Nanobody variants against thioredoxin

The binder covers a largely nonpolar patch of thioredoxin, formed by the helix leading out of the active site and by a neighboring strand and loop.

Target sequence: MSLKFTDENFEQEVIKADTLVLVDFYADWCGPCKMMAPVIDELSSDFEGTIKVGKLNVDNSPATSSKYKVMTIPTLLFIKNGEVVDTIIGVVPKATLVEKINSFK

Starting nanobody (VHH): EVQLVESGGGLVQPGGSLTLSCAASGSTFSSYAMAWYRQAPGKKRELVAGIFEKGSTKYMDSVKGRFTISRDNAKNSVYLQMNSLRAEDTAVYYCAAFFIASEKTSGLEEYWGQGTLVTVSS

The two are predicted to dock like this:
């Protein structure tokens, strides 16, 4: 149950968020992105109320993916206080993401 | 570079079982997450099950409790045990390998097998 981020809500939901936000940039045609979808859903549930975890479809939200120069998917952006604090490109185990999240909370 | 060869597909009756195998050759197998995808005619390819390098697994909801993914790093192989098969499980099943990203080694390597057909029919 991850959040849906779009060009229309990114400013309010991600940039102005009071917490760390993890954003998974994906597309429906991207095979390795499908591997990450259940990981992102689990993180969203695990950290509900603590951080925001969500996904952004790069085909439906090209302005945001262009702004952050996301050239390869899946790309995971960690955003805190409106600034990117870390980036991971590719398939990543949940445990690695949990360690990253805890390092920025 | 990694080459993937699937086997074990075939015709089975509803309620039956099959085991799919995927043999990998090439680079260090333990550096890759492995997955099974399937594609029915006229449908998009979908993730069935995935297994990370240390053994954690993910399943699509419709196969939970019926399918089990496993890996044997010594044999460079990944398996999909399919039980309680249904007509909607009919598809070409593909093995995939994805390089595990880390802070230091961010990158995208993906490799796909040729597919093996599973038909579930009376």
């Amino acid at each position: 149950m991850s959040l849906k981020f779009t060009d229309e809500n990114f400013e309010q939901e991600v940039i102005k968020a009071d917490t760390l936000v993890l954003v998974d940039f994906y597309a429906d045609w991207c095979g390795p992105c499908k591997m990450m979808a259940p990981v992102i859903d689990e993180l969203s549930s695990d950290f509900e109320g603590t951080i925001k975890v969500g996904k952004l479809n790069v085909d439906n939200s090209p302005a945001t993916s262009s702004k952050y120069k996301v050239m390869t998917i899946p790309t995971l952006l960690f955003i805190k206080n409106g600034e990117v604090v870390d980036t991971i490109i590719g398939v990543v185990p949940k445990a690695t993401l949990v360690e990253k999240i805890n390092s920025f909370k | 570079e990694v080459q993937l060869v699937e086997s074990g597909g075939g015709l089975v009756q509803p309620g039956g079982s099959l085991t799919l195998s995927c043999a990998a050759s090439g680079s260090t197998f333990s550096s890759y997450a492995m997955a099974w995808y399937r594609q029915a005619p006229g449908k998009k390819r979908e993730l069935v099950a995935g297994i990370f390098e240390k053994g954690s697994t993910k399943y699509m909801d419709s196969v939970k409790g019926r399918f089990t993914i496993s890996r044997d790093n010594a044999k460079n192989s990944v398996y999909l045990q399919m039980n309680s098969l249904r007509a909607e499980d009919t598809a070409v099943y593909y093995c995939a390998a994805f390089f595990i990203a880390s802070e230091k080694t961010s990158g995208l390597e993906e490799y796909w097998g040729q597919g093996t057909l599973v038909t579930v029919s009376s």

Numbering is sequential along each chain and follows no antibody scheme. All structures and binding outcomes here are predicted, and none is measured.

In the starting design, binder Phe52 and Phe98 share target Met35 and Val91. Binder Tyr37 hydrogen bonds to the backbone of target Gly31, and binder Ala101 makes a backbone hydrogen bond with target Val91. Salt bridges join binder Lys58 to target Glu42 and binder Glu103 to target Lys100. Each variant is built on and compared with the baseline, the best design so far.

Variant 1. E53N alters a CDR2 glutamate that only grazes target Pro93. With this change, predicted affinity falls sharply, and the baseline stays. No reliable bound arrangement emerges. So faint a contact does not explain the loss, though the missing negative charge may matter.

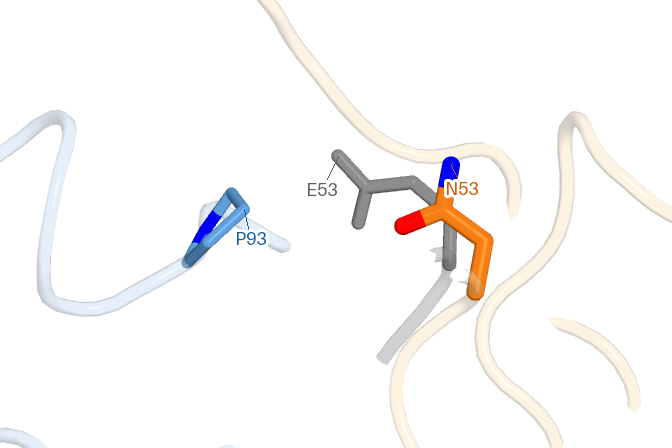
E53N beside target Pro93, with the old side chain in gray, the new one in orange and the target in blue. Only one of the repeated predictions is pictured each time, with dashes for its possible hydrogen bonds; a bond that most other predictions lack is treated as absent in the text.

Variant 2. F52N replaces the CDR2 ring lying against target Met35, Val39, Val91, Val92 and Pro93, while S106R alters a CDR3 serine with no stable contact. The pair is predicted to be strongly unfavorable for binding and is dropped. The binder's placement becomes uncertain, plausibly because small, polar asparagine cannot cover that hydrophobic surface, although the arginine may contribute.

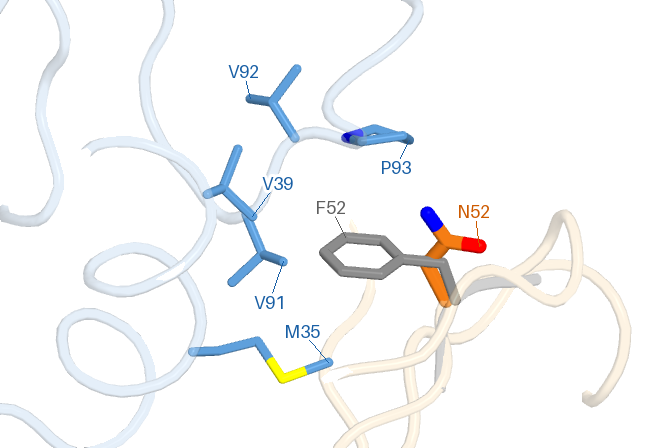
F52N overlaid on the earlier pose, among target Met35, Val39, Val91, Val92 and Pro93.

Variant 3. S106Q changes the same serine, and E110R reverses the charge of a CDR3 glutamate resting on target Pro32. The computed affinity trails the baseline's by far, so neither is kept. No dependable complex is modelled. A long, positive side chain may suit the surroundings of Pro32 poorly, but the two effects cannot be separated.

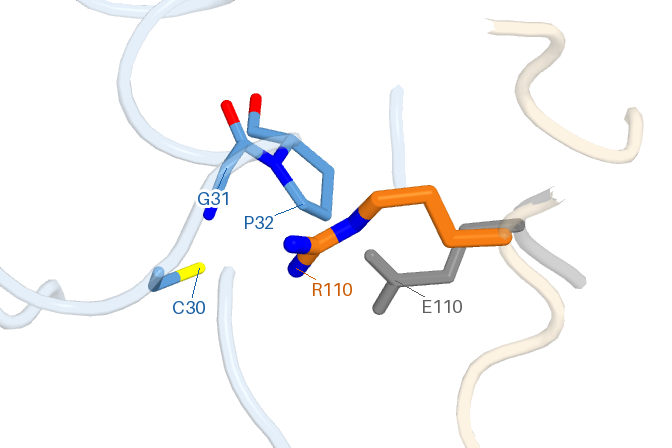
E110R overlaid on the earlier pose, near target Cys30, Gly31 and Pro32.

Variant 4. F52D and F98M replace both rings that share target Met35 and Val91; Phe98, in CDR3, also meets target Pro32. Predicted binding is greatly weakened relative to the baseline, which stands. The binder finds no convincing position. Burying aspartate among nonpolar groups is generally costly, and losing either ring could add to the damage.

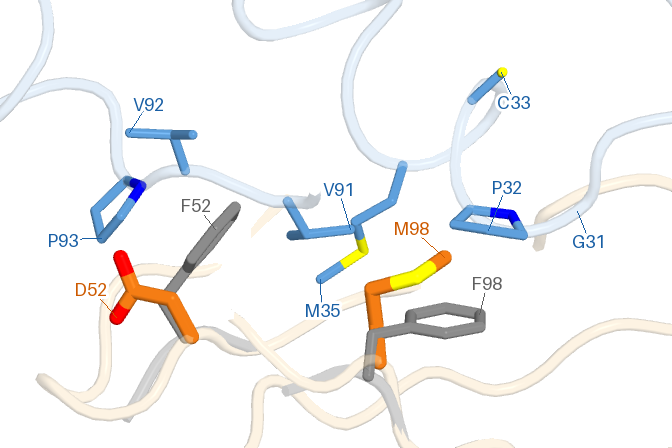
F52D and F98M overlaid on the earlier pose, with target Pro32, Met35, Val91 and Pro93.

Variant 5. F98K puts lysine in place of the ring on target Pro32, Met35 and Val91, and F99M alters its CDR3 neighbor, which just brushes Val91. With these changes, expected affinity drops steeply, and both are discarded. The new contacts cannot be read with confidence. A charge in a hydrophobic site is the likelier cause, though it is not isolated here.

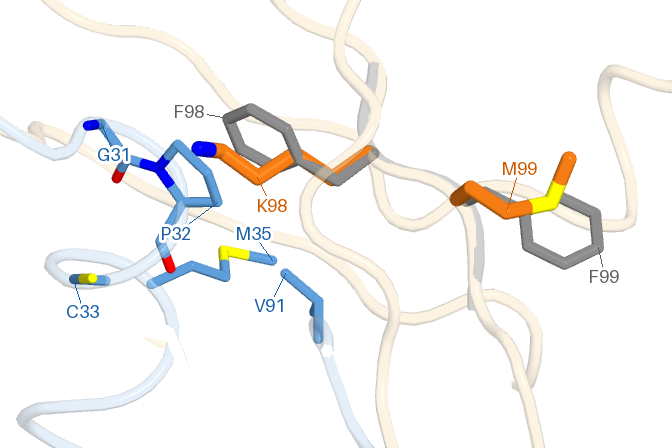
F98K and F99M overlaid on the earlier pose, near target Pro32, Met35 and Val91.

Variant 6. F98M alone changes the residue covering target Pro32, Met35 and Val91. It is computed to be highly unfavorable for binding, and Phe98 stays. No well-defined complex results. Since methionine is also nonpolar, hydrophobicity appears insufficient here, and the shape and rigidity of the ring probably count. This change could by itself account for variant 4.

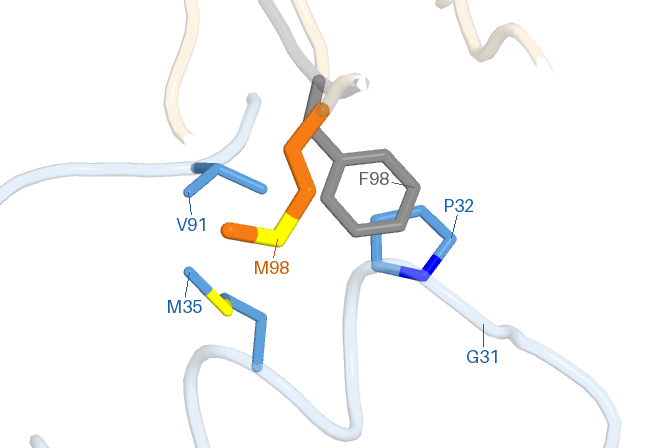
F98M overlaid on the earlier pose, with target Gly31, Pro32, Met35 and Val91.

Variant 7. S106Y and E110W put aromatic rings in place of the noncontacting serine and the glutamate on target Pro32. Their predicted affinity lies far below that of the baseline, which is retained. The binding geometry is unresolved. Tryptophan may crowd the active-site edge, or the lost carboxylate may matter, and the tyrosine cannot be excluded.

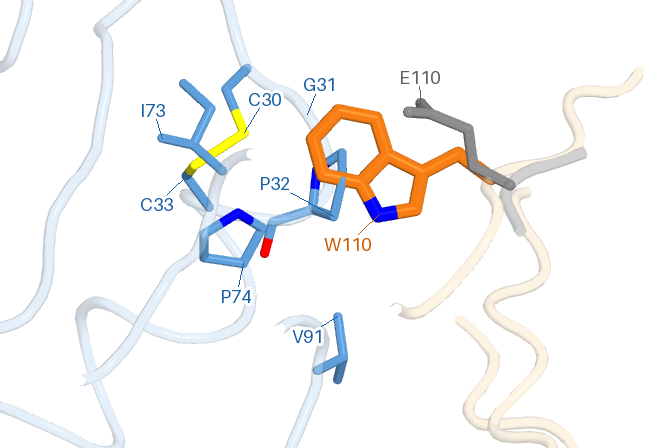
E110W overlaid on the earlier pose, near target Pro32, Cys33, Ile73 and Pro74.

Variant 8. E53S removes the acid that grazes target Pro93, and L108D replaces a CDR3 leucine lying on target Pro32. The prediction is much weaker binding, so the baseline holds. There is no trustworthy pose to inspect. Either change could be responsible: position 53 loses its charge, as in variant 1, and position 108 trades a nonpolar contact for a charged group.

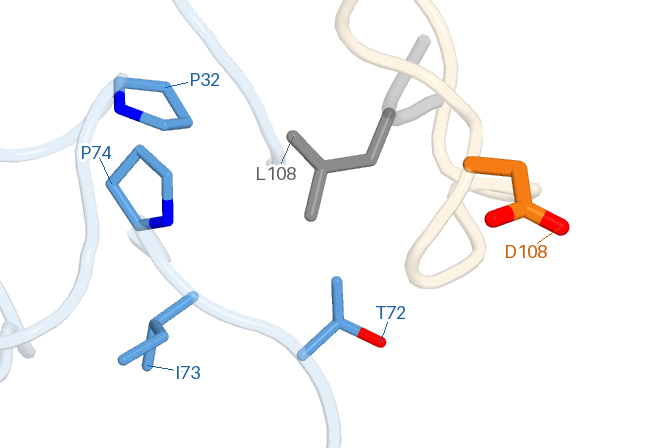
L108D overlaid on the earlier pose, with target Pro32, Thr72, Ile73 and Pro74.

Variant 9. F99L shrinks the CDR3 residue that scarcely reaches target Val91. With this change, predicted affinity rises greatly, and Leu99 enters the baseline. The leucine has the same marginal contact, while binder Lys58 gains one with target Val39. These contacts hardly explain so large a gain; leucine may help CDR3 settle into a suitable shape.

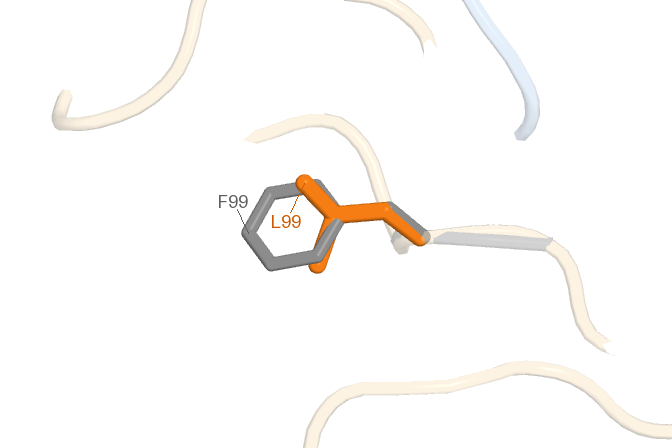
F99L, with no target residue close enough to be drawn.

Variant 10. E53D shortens the acid near target Pro93, and F98L replaces the ring on target Pro32, Met35 and Val91. The pair is modelled as unfavorable for binding and is set aside. Asp53 has no steady contact and Leu98 keeps the same partners, but binder Phe52 loses target Val91 and binder Ile100 loses target Pro93. Leucine may support the surrounding packing less well, though it is not tested alone.

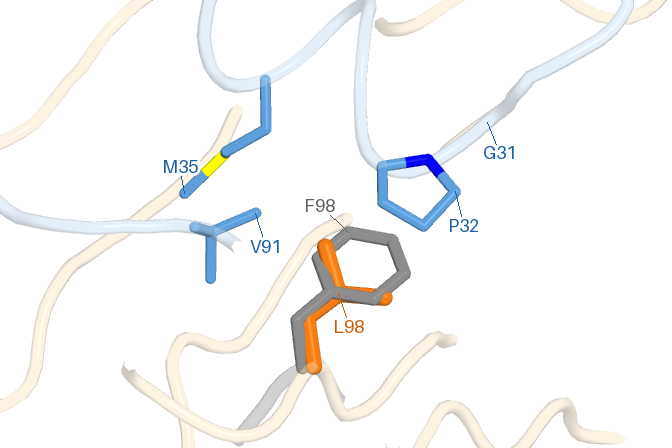
F98L with target Gly31, Pro32, Met35 and Val91.

Variant 11. K54D and K58V replace two CDR2 lysines. Lys54 has no lasting contact, whereas Lys58 lies along target Pro38 and Val39 and forms the salt bridge with Glu42. The predicted affinity exceeds the baseline's, and both changes are carried forward. Asp54 now meets target Pro93, and Val58 retains only Pro38. Binder Phe52 gains target Met36, and binder Glu53 closes on Pro93 as binder Ile100 leaves it. The salt bridge thus seems dispensable, perhaps because a less positive CDR2 with shorter side chains seats better.

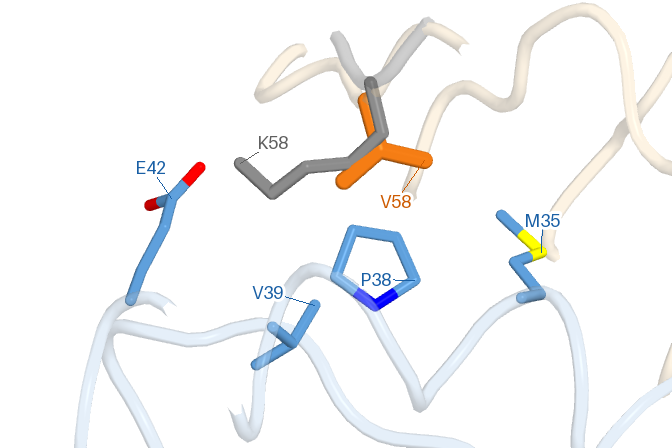
K58V with target Met35, Pro38, Val39 and Glu42.

Variant 12. A35R alters a CDR1 alanine that lightly touches target Met35, and S106R alters the serine, now just within reach of target Ile89. Computed binding is severely weakened, and the baseline is unchanged. The binder cannot be placed reliably. Arginine may not fit beside the target's methionine, but S106R also accompanies the loss in variant 2 and may share responsibility.

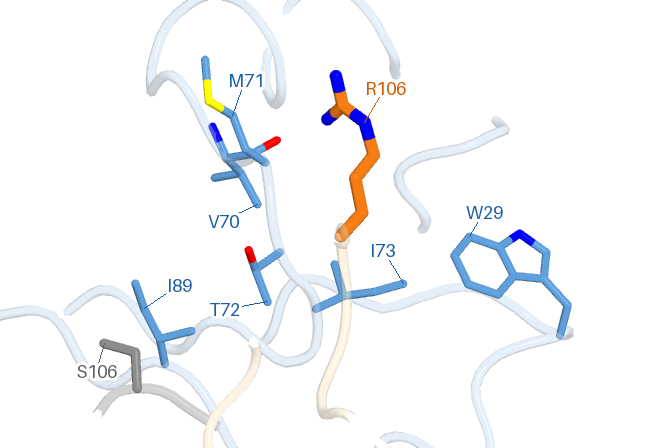
S106R overlaid on the earlier pose, near target Trp29, Met71, Thr72 and Ile89.

Variant 13. E110M swaps the glutamate on target Pro32 for an uncharged residue of similar length. With it, modelled affinity falls a long way, so Glu110 stays. Met110 still touches Pro32, and binder Leu108 shifts from target Thr72 to Pro32. That modest rearrangement explains little, which suggests that the carboxylate matters, possibly through electrostatics or loop conformation.

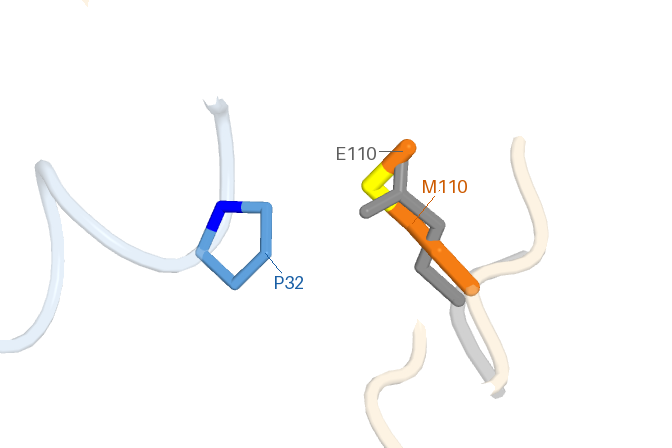
E110M beside target Pro32.

Variant 14. G50R adds a side chain to a CDR2 glycine in glancing contact with target Met35. The change is predicted to be very unfavorable for binding and is not kept. No credible bound structure appears. Glycine probably leaves room for the target's methionine, space that a bulky, charged arginine would invade.

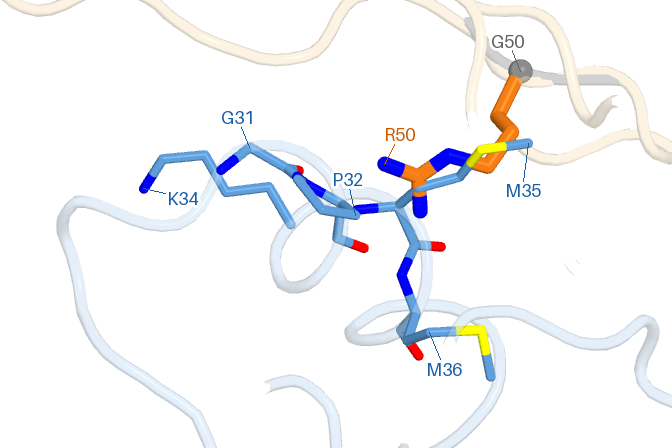
G50R overlaid on the earlier pose, near target Lys34, Met35 and Met36.

Variant 15. A33T enlarges a CDR1 alanine on target Met35, and F98Y adds a hydroxyl to the ring on target Gly31, Pro32, Met35 and Val91. The expected affinity trails that of the baseline, which remains. Thr33 adds Val91, Tyr98 loses Gly31, and binder Leu47 and Val58 gain Met35. Binder Tyr37 leaves target Lys34, and binder Ala101 loses both target Gly90 and its hydrogen bond to Val91. Extra bulk at the center, from either change, may pry that backbone pairing apart.

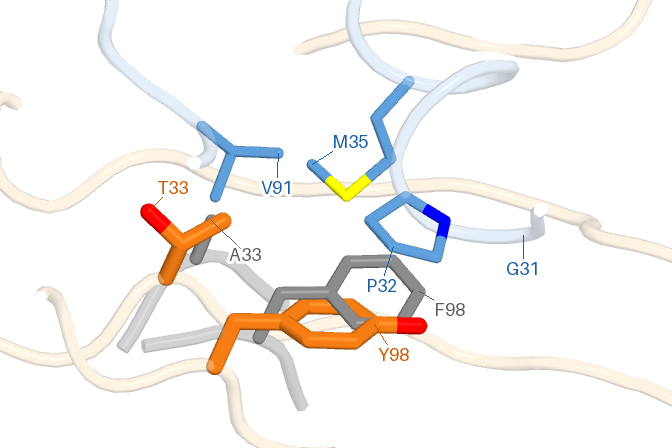
A33T and F98Y with target Gly31, Pro32, Met35 and Val91.

Variant 16. S31N alters a CDR1 serine without a steady contact, and E53D shortens the glutamate now resting on target Pro93. Predicted binding is improved, and both changes join the baseline. Asn31 makes no stable contact and Asp53 only skims Pro93, but binder Ile100 gains target Val91 and Pro93. The benefit looks indirect and cannot be assigned to either change. Aspartate's acceptance here does point toward F98L as the liability in variant 10, although the background differs.

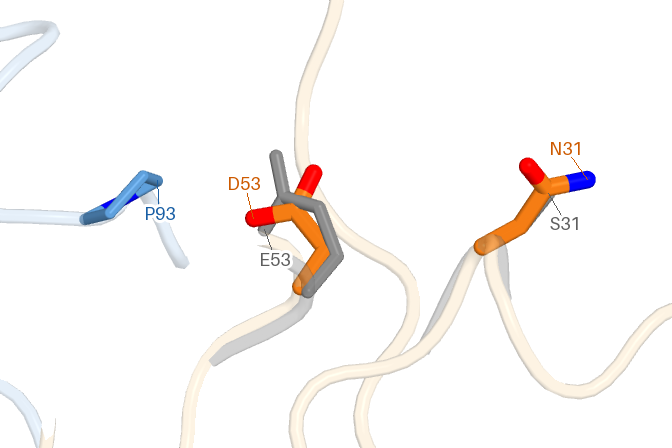
S31N and E53D with target Pro93.

Variant 17. In CDR2, S56V replaces a serine at the fringe of target Pro93, and V58L lengthens the valine on target Pro38. With these changes, computed affinity falls sharply, and neither is retained. Val56 has no steady partner, Leu58 keeps Pro38, and binder Ala35 gains target Met35. However, binder Tyr37, Phe52 and Asp54 lose their packing against target Gly31, Met36 and Pro93, respectively. The added bulk may displace CDR2.

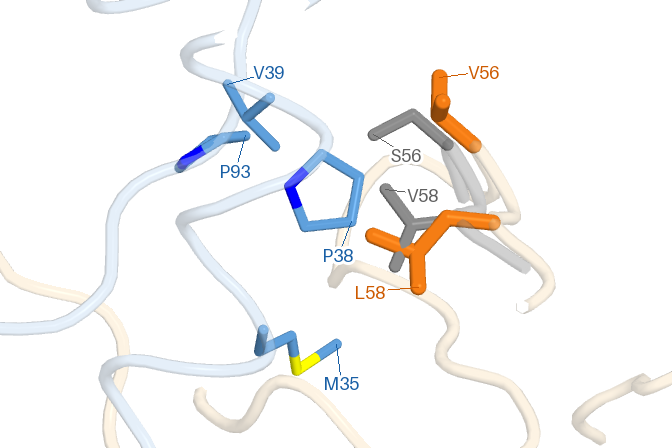
S56V and V58L with target Met35, Pro38, Val39 and Pro93.

Variant 18. G107S changes a CDR3 glycine with no consistent target contact. It is predicted to be roughly neutral for binding, so the baseline keeps glycine. Ser107 likewise finds no partner, and binder Ile100 loses target Val91. A small polar side chain seems tolerable at this position.

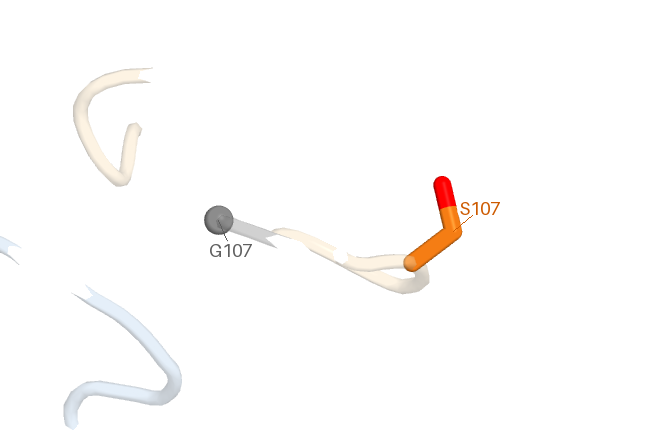
G107S with the old binder overlaid on the new pose and no target residue close enough to be drawn.

Variant 19. I100W enlarges the CDR3 isoleucine on target Val91 and Pro93, and G107I alters the noncontacting glycine. The modelled affinity is far short of the baseline's, and both are dropped. Trp100 lies against target Ile88, Val91 and Val92, while Ile107 has no stable contact. Binder Phe98 loses target Gly31, and binder Ala101 loses target Gly90 and the hydrogen bond to Val91. Either bulky residue could distort CDR3, at a cost the new packing apparently cannot repay.

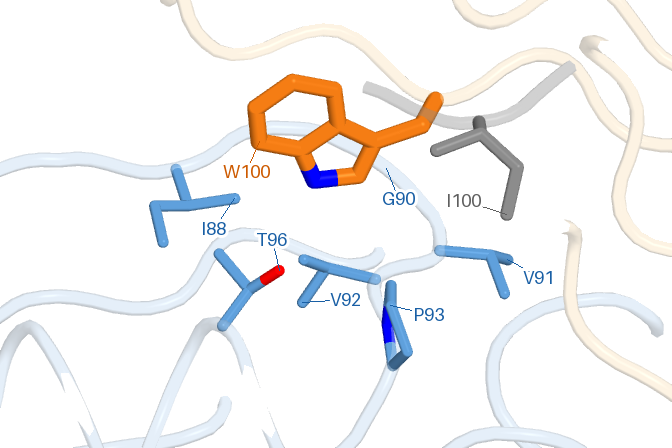
I100W with target Ile88, Gly90, Val91, Val92 and Pro93.

The best design overall is variant 16, which carries S31N, E53D, K54D, K58V and F99L. Its interface is modelled with confidence, and its predicted binding is far better than that of the start.

Final sequence: EVQLVESGGGLVQPGGSLTLSCAASGSTFSNYAMAWYRQAPGKKRELVAGIFDDGSTVYMDSVKGRFTISRDNAKNSVYLQMNSLRAEDTAVYYCAAFLIASEKTSGLEEYWGQGTLVTVSS

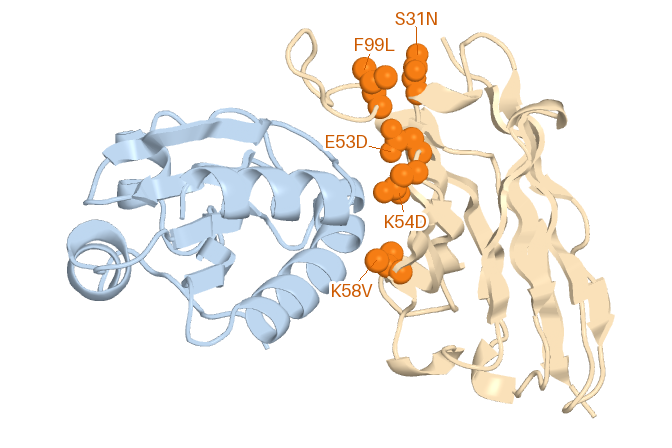
The final complex, with the target in pale blue, the binder in pale orange and side chains that differ from the start as orange spheres.

The predictions favor a closely fitted hydrophobic cover over target Pro32, Met35, Val91 and Pro93. Binder Phe52 and Phe98 carry this center, and every variant replacing either fares worse, although only position 98 is tested alone. Around them, binder Ile100 adds nonpolar packing, while Tyr37 and Ala101 hydrogen bond to the target's backbone. Both variants seen to lose the Ala101 bond have lower predicted affinity despite gaining contacts.

Near target Met35, the predictions favor small binder residues: Ala33, Ala35 and Gly50. They also favor leucine over phenylalanine at binder position 99, an acid at 53, glutamate at 110, and Asp54 with Val58 in place of two lysines, even at the price of a salt bridge. The things to avoid are charged or flexible replacements for the central rings, loss of the acids at 53 and 110, and added bulk that crowds target Met35 or disturbs the backbone pairing with target Val91.